Side-chain swaps in a minibinder against an InsJ-like helix-turn-helix protein

The target was the insertion element IS150 protein InsJ-like helix-turn-helix domain-containing protein from an unclassified Lactococcus.

Target sequence: MRSFLMVKYSYELKRQVIQDYLEGLGGYKKLAQKYGLPTKSIILQWLNVYEYYGFEGLKRKRKKRTYSREFKLNAVEYYLSKDISYCEAANQLDIDAPTLLTAWVLKYNKYGTNAFRNNGKRQL

Starting binder sequence: SLKYDIIPVKLGSHPSYFVLFEDDNGFIFAAFVQIDDDGDYHVEVVDPDAEEYLSEEEIEEYKNLAKELLKKYLAQ

Structure prediction before any mutation:
């Protein structure tokens, strides 16, 4: 049982909104109003998922997952050793979002193997 | 002292950027900023643990700062 639930939207709603957007039936503001969504940023988030993983990505439930330091280092090394996109690498490694992997790579580029040490400290 | 980097990334069809903040003690915050078709800026918090060391007010301040810094960067 999950410790909490975010506001959920059905796959069918997400698909319909994205389909309307792709067909040119309105911009983000108009579609948010049409479907009673609290902000247009929600539609951008769904469009990102669609662009990363297709409609199948919109069926995925967002998992609340923590990642160990070693997992993050291995993911970065995997990405850097391959000639693939962040989206492809994140999907292959079952990382919730490509933005997570991208952030880990950027931190690694800046701090090297120390990128993820002491991340539990107040400044980390 | 507070430092930042703006890093363009390819993560879909919209202009997308990471804005990274750090101080003398190291990394603080990462924001993912996208510009929608209307030219409006959207900021997503990338670090899921940010609330463990930043207040909600501090997070909103960094999000707003990331947006303003990116606007300035793109105007140059």
């Amino acid at each position: 049982m999950r410790s909490f639930l975010m506001v959920k939207y059905s796959y069918e709603l997400k698909r319909q909104v994205i389909q309307d957007y792709l067909e040119g039936l309105g911009g983000y503001k108009k579609l948010a109003q049409k479907y009673g969504l609290p902000t247009k940023s929600i539609i951008l988030q769904w469009l990102n998922v669609y662009e990363y993983y297709g409609f199948e990505g919109l069926k995925r439930k967002r998992k609340k997952r923590t990642y160990s330091r070693e997992f993050k280092l291995n993911a970065v090394e995997y990405y850097l050793s391959k000639d693939i996109s962040y989206c492809e690498a994140a999907n292959q490694l079952d990382i919730d979002a490509p933005t997570l992997l991208t952030a880990w790579v950027l931190k690694y580029n800046k701090y090297g193997t120390n990128a993820f040490r002491n991340n539990g400290k107040r400044q980390l | 002292s507070l430092k930042y980097d703006i890093i363009p990334v390819k993560l879909g069809s919209h202009p997308s950027y990471f804005v990274l903040f750090e101080d003398d003690n190291g990394f603080i915050f990462a924001a993912f900023v996208q510009i929608d078709d209307d030219g409006d800026y959207h900021v997503e918090v990338v670090d899921p643990d940010a609330e463990e060391y930043l207040s909600e007010e501090e997070i909103e301040e960094y999000k707003n700062l990331a947006k303003e810094l990116l606007k300035k960067y793109l105007a140059q």

All complexes described here were computer models, and every binding outcome was a prediction drawn from them rather than a measurement.

The first step was V46L, in a binder loop where the valine rested against the target's L100. Predicted affinity was much lower, and the starting design remained the current lead. The variant could not be placed on the target with confidence, so its contacts were unknown. Leucine is longer than valine and branches farther from the backbone, and it may have been too bulky here.

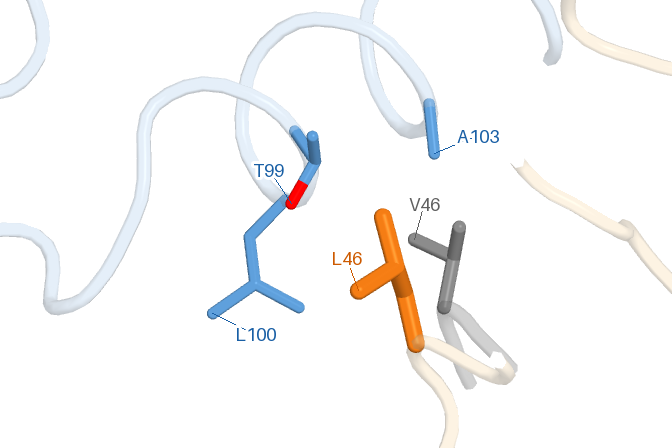
V46L laid onto the earlier design's pose near the target's T99, L100 and A103, with the old side chain gray, the new one orange and target residues blue. The close-ups each come from a single predicted structure, whose polar contacts are dashed; the description keeps to bonds found in a majority of the models.

Next came L11F, at a binder loop position where leucine lay against the target's Y52, Y86 and T99. The modelled interface deteriorated sharply. Phenylalanine kept Y52 and T99 and reached P98 and T102, but it lost Y86, and the binder's H14 came away from the target's L47. The rigid ring probably fitted this site less well than leucine and displaced the loop.

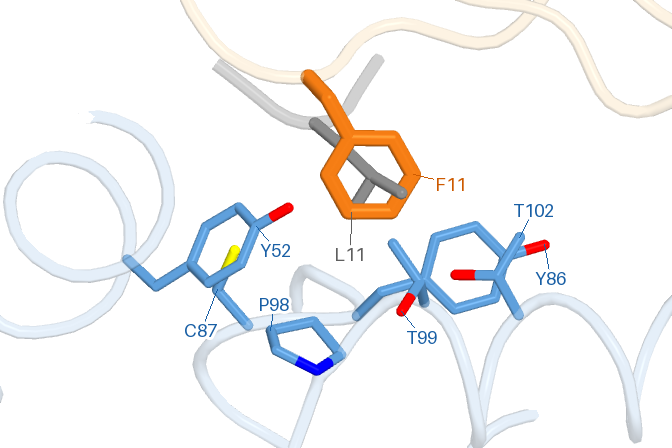
L11F among the target's Y52, Y86, P98, T99 and T102.

The swap D38T replaced a binder loop aspartate that formed a salt bridge with the target's K40. Predicted affinity fell far below that of the current lead. No reliable pose emerged, so the cause could only be inferred. Threonine has no charge to pair with lysine, and its branched side chain may also have suited the loop poorly.

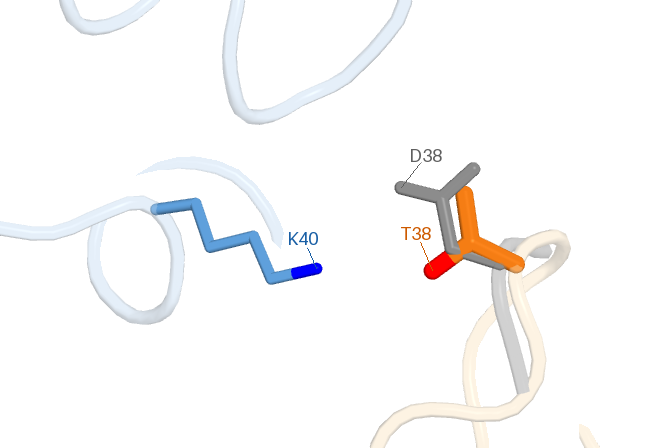
D38T laid onto the earlier design's pose beside the target's K40.

In the binder's fourth strand, E44L changed a glutamate that only grazed the target's T99. The modelled interface was about as good as before, and the swap was not kept. The new leucine met the target's L44, and the binder's L11 gained the target's T102. Meanwhile the binder's E22 lost its salt bridge to the target's K110, and the binder's V46 left the target's L100. Gains and losses may have cancelled.

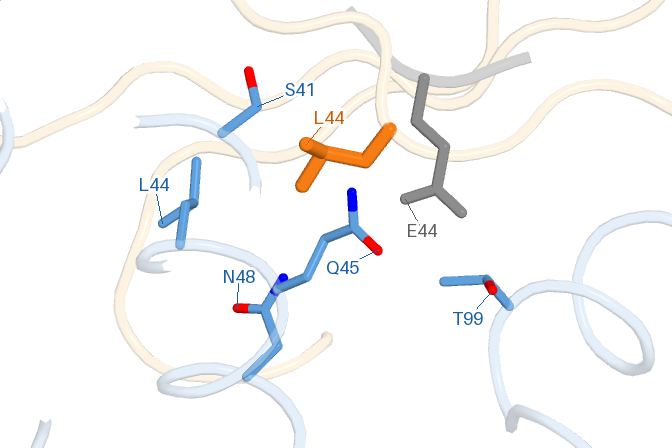
E44L with the target's S41, L44, Q45, N48 and T99.

The following step, Q34A, shortened a glutamine in the binder's third strand that lay against the target's L44 and hydrogen-bonded to its N48. Predicted affinity was lower. Alanine scarcely reached L44 and could not make the hydrogen bond, and a new contact between the binder's I28 and the target's R122 did not make up for this. Glutamine probably served through both its length and its polar tip.

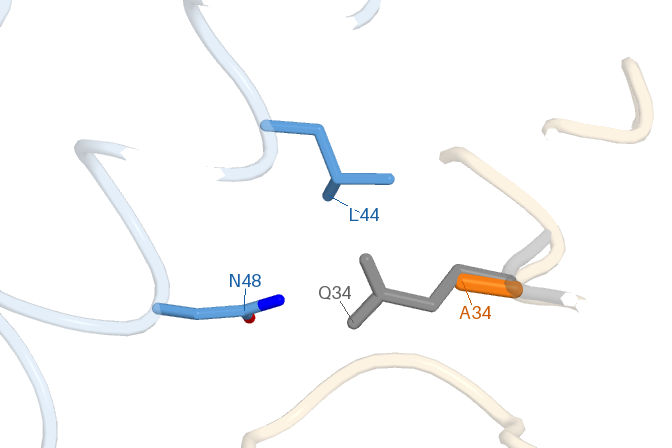
Q34A facing the target's L44 and N48.

With E44D, the binder glutamate that brushed the target's T99 became a shorter residue of the same charge. This left predicted affinity essentially unchanged, and the current lead stood. Aspartate made no lasting contact with the target. Since glutamate, leucine and aspartate all fared alike, this position seemed to contribute little.

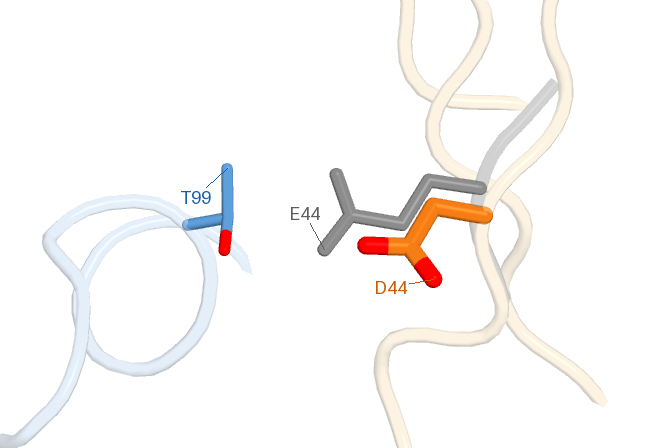
E44D near the target's T99.

Also in the fourth strand, H42Q replaced a binder histidine that touched the target's K40, S41 and L44 and hydrogen-bonded to S41. The modelled interface neither improved nor deteriorated appreciably, so histidine stayed. Glutamine retained only the L44 contact, while the binder's I28 reached the target's R122 and the binder's D37 met the target's Y28. Either those gains compensated, or the lost contacts had been worth little.

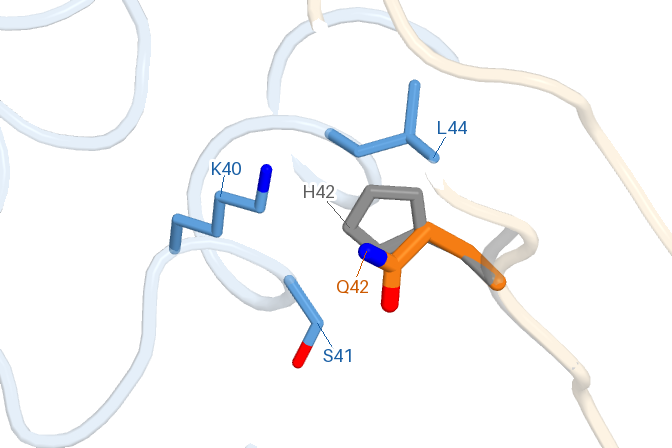
H42Q beside the target's K40, S41 and L44.

H42T then put a smaller side chain in place of the same histidine, with its contacts to the target's K40, S41 and L44. Again predicted affinity held level, and the swap was set aside. Threonine also touched only L44, this time with no gains elsewhere. That suggested the hydrogen bond to S41 was dispensable.

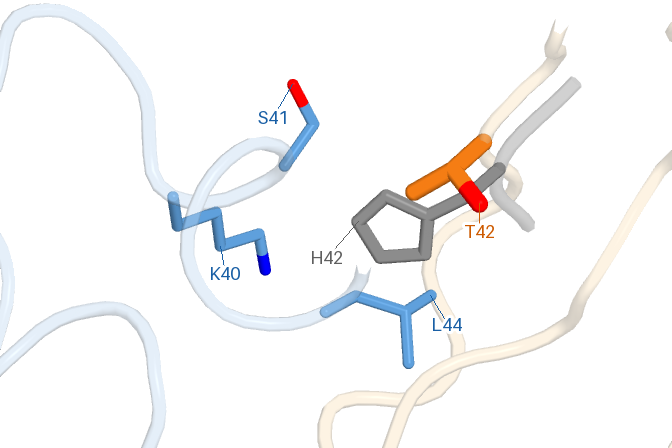
H42T beside the target's K40, S41 and L44.

In the binder's second strand, F18Q exchanged a phenylalanine that lay across the target's T99, T102, A103 and L106. The result was a large deterioration of the modelled interface. Glutamine still touched A103 and L106, and it hydrogen-bonded to T102 and to the backbone of T99. The binder's L11 gained the target's T102 but lost its Y86. The new hydrogen bonds were probably a poor substitute for a broad nonpolar ring, since a polar group must give up its bonds to water to form them.

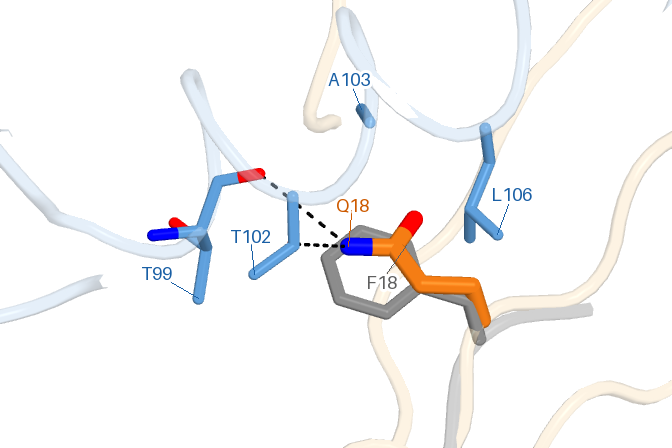
F18Q against the target's T99, T102, A103 and L106.

The step L11H returned to the binder leucine nestled against the target's Y52, Y86 and T99. Predicted affinity dropped steeply, and the starting design was still the current lead. The model offered no trustworthy placement from which to read contacts. Both a polar ring and a nonpolar one had now fared badly here, which pointed to a preference for leucine's aliphatic shape.

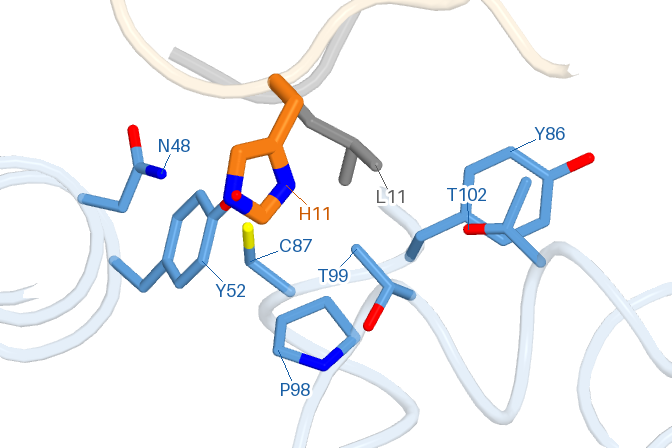
L11H laid onto the earlier design's pose among the target's N48, Y52, Y86, P98, T99 and T102.

In the binder's third strand, F27D replaced a phenylalanine that rested on the target's K107 and Y111 and made a backbone hydrogen bond to Y111. The modelled interface improved, and this variant became the current lead. Aspartate hydrogen-bonded to the target's N118 and formed a salt bridge with its R122. The binder's I28 gained a backbone hydrogen bond to the target's K107, while the binder's D5 and L11 settled against the target's K110 and T102, respectively. In exchange, the binder's E22 lost its bonds to the target's K110 and Y111, and the binder's H14 left the target's L47. An acid plausibly suited this lysine- and arginine-rich region, though the wider rearrangement may have mattered as much.

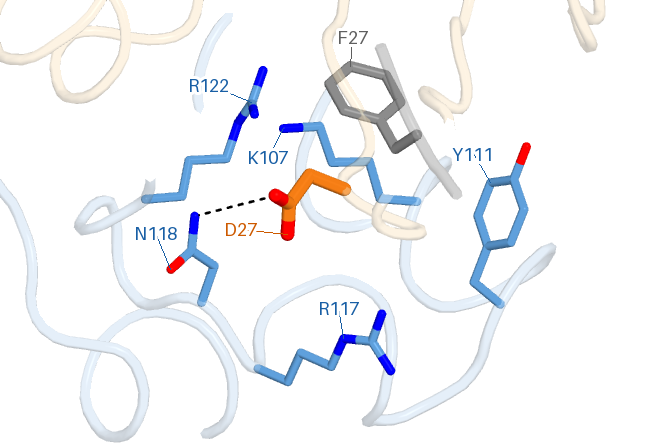
F27D with the target's K107, Y111, R117, N118 and R122.

On that background, D49E lengthened an aspartate in the binder's helix that formed a salt bridge with the target's K72 and touched its G120. Predicted affinity was higher, and the design carrying both F27D and D49E took over as the current lead. Glutamate had the same partners, so the contacts did not explain the gain. Its extra reach may have eased the salt bridge, and glutamate generally suits a helix better than aspartate.

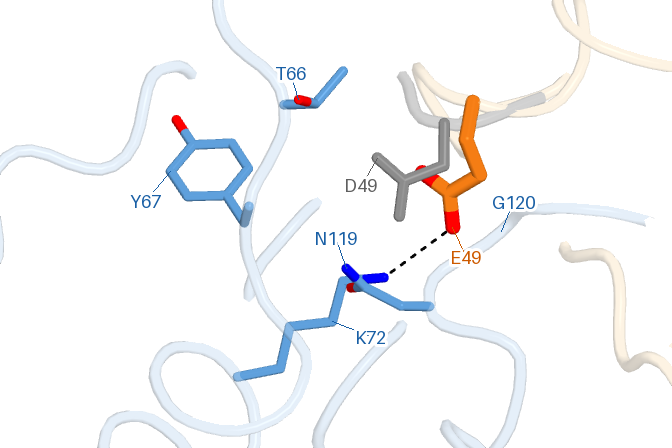
D49E near the target's T66, K72, N119 and G120.

D27F restored the binder's original phenylalanine, replacing an aspartate that in the current lead only skimmed the target's N118 and R122. The modelled interface deteriorated, so aspartate was retained. The ring returned to the target's K107 and Y111, and the binder's E22 regained its hydrogen bond to Y111. However, the binder's L20 lost the target's L106 and K107, and the binder's D5 no longer lay snugly against the target's K110. Since aspartate's own contacts were faint, its advantage may have come from letting nearby residues sit better.

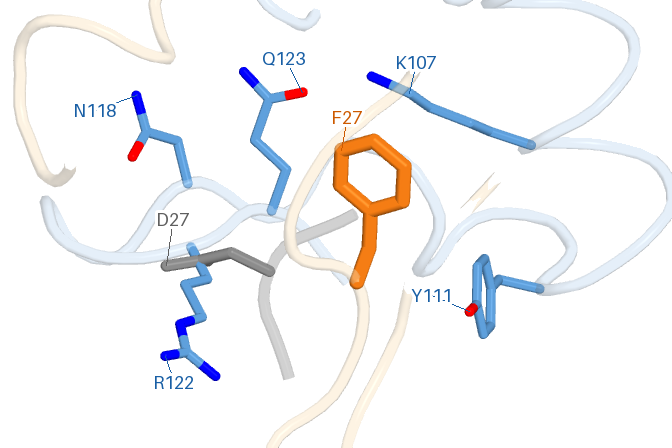
D27F with the target's K107, Y111, N118 and R122.

The swap V33I enlarged a valine in the binder's third strand that had no persistent contact with the target. Predicted affinity stayed about the same, and the current lead was kept. Isoleucine made no lasting contact either, so a conservative change away from the interface apparently mattered little.

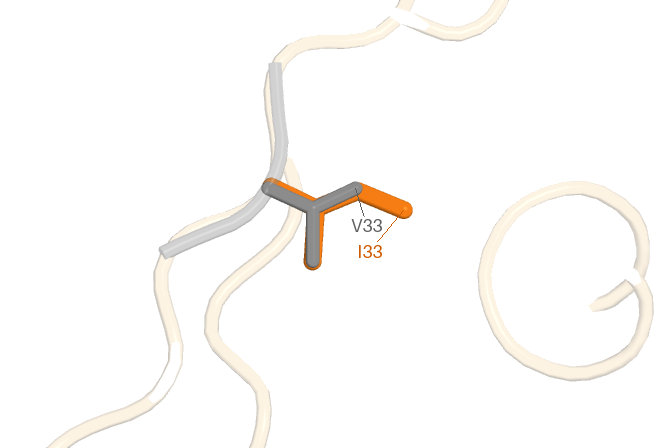
V33I, with no target residue close enough to be drawn.

In the binder's first strand, I7T changed an isoleucine that leaned on the target's L106. There was no clear change in the modelled interface, and the swap was not adopted. Threonine still touched L106. It branches like isoleucine and has a methyl group, which was perhaps all this contact required.

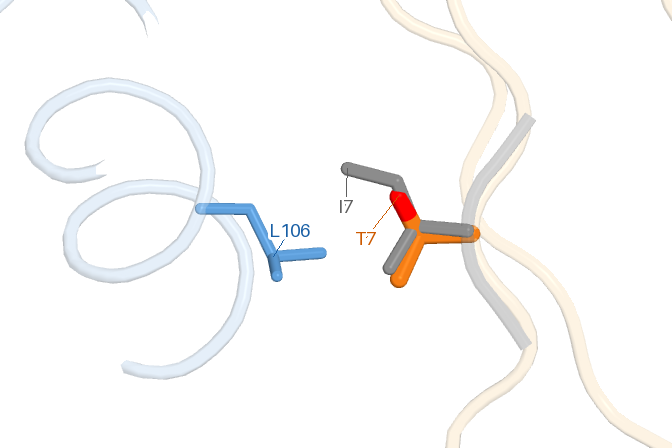
I7T next to the target's L106.

D40K reversed the charge of an aspartate in the binder's fourth strand that lay against the target's K40 and formed a salt bridge with it. Predicted affinity was lower than for the current lead. The new lysine hardly touched the target's K40. The binder's D36 also lost its salt bridge to that residue, and the binder's H42 lost its contact with it and the hydrogen bond to the target's S41. Repulsion between the lysines probably disturbed the whole cluster.

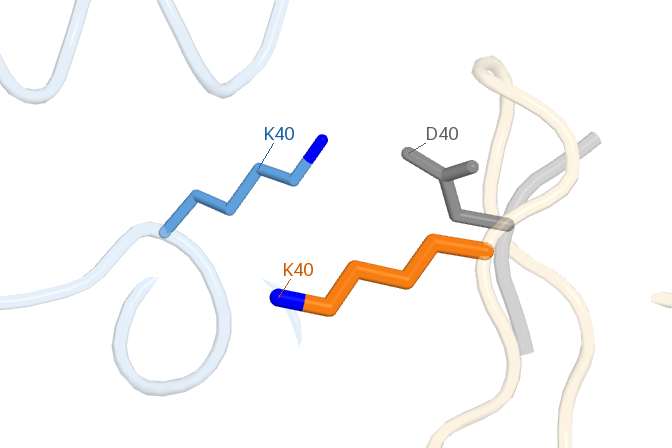
D40K opposite the target's K40.

The best design overall carried F27D and D49E. Its interface was modelled with confidence, and its predicted affinity was far higher than that of the starting design.

Final binder sequence: SLKYDIIPVKLGSHPSYFVLFEDDNGDIFAAFVQIDDDGDYHVEVVDPEAEEYLSEEEIEEYKNLAKELLKKYLAQ

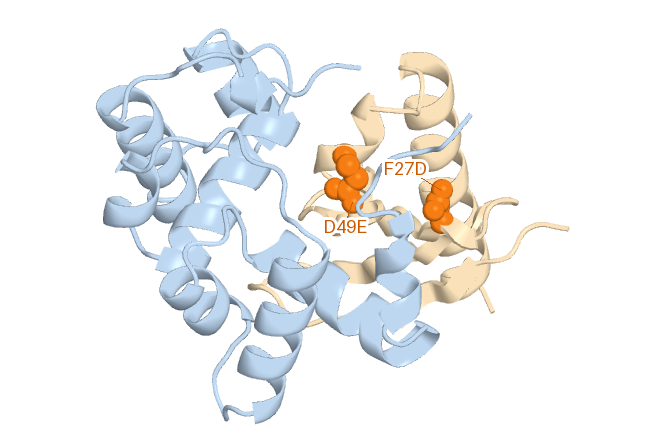
The whole final complex, with the target pale blue, the binder pale orange and the side chains that differ from the start as orange spheres.

Taken together, the predictions favored well-fitted nonpolar side chains on the target surface around T99. The binder's L11 sat against the target's Y52, Y86, T99 and T102, the binder's F18 covered the target's T99, T102, A103 and L106, and the binder's V46 met the target's L100. Nearby, the binder's Q34 supplied the length and polar tip to engage the target's L44 and N48.

They also favored acids toward the target's basic regions. The binder's D38 and D40, alongside D36, surrounded the target's K40, and glutamate was preferred at binder position 49, facing the target's K72. Aspartate was preferred to phenylalanine at binder position 27, although in the final model it was the binder's D23 that formed the salt bridge with the target's R122. Binder positions 7, 33, 42 and 44 tolerated the swaps tried without a predicted gain.

The changes to avoid in the binder, according to the predictions, were a ring at position 11, a polar replacement for F18, leucine in place of V46, truncation of Q34, a return to phenylalanine at position 27, and loss or reversal of the negative charge at positions 38 and 40.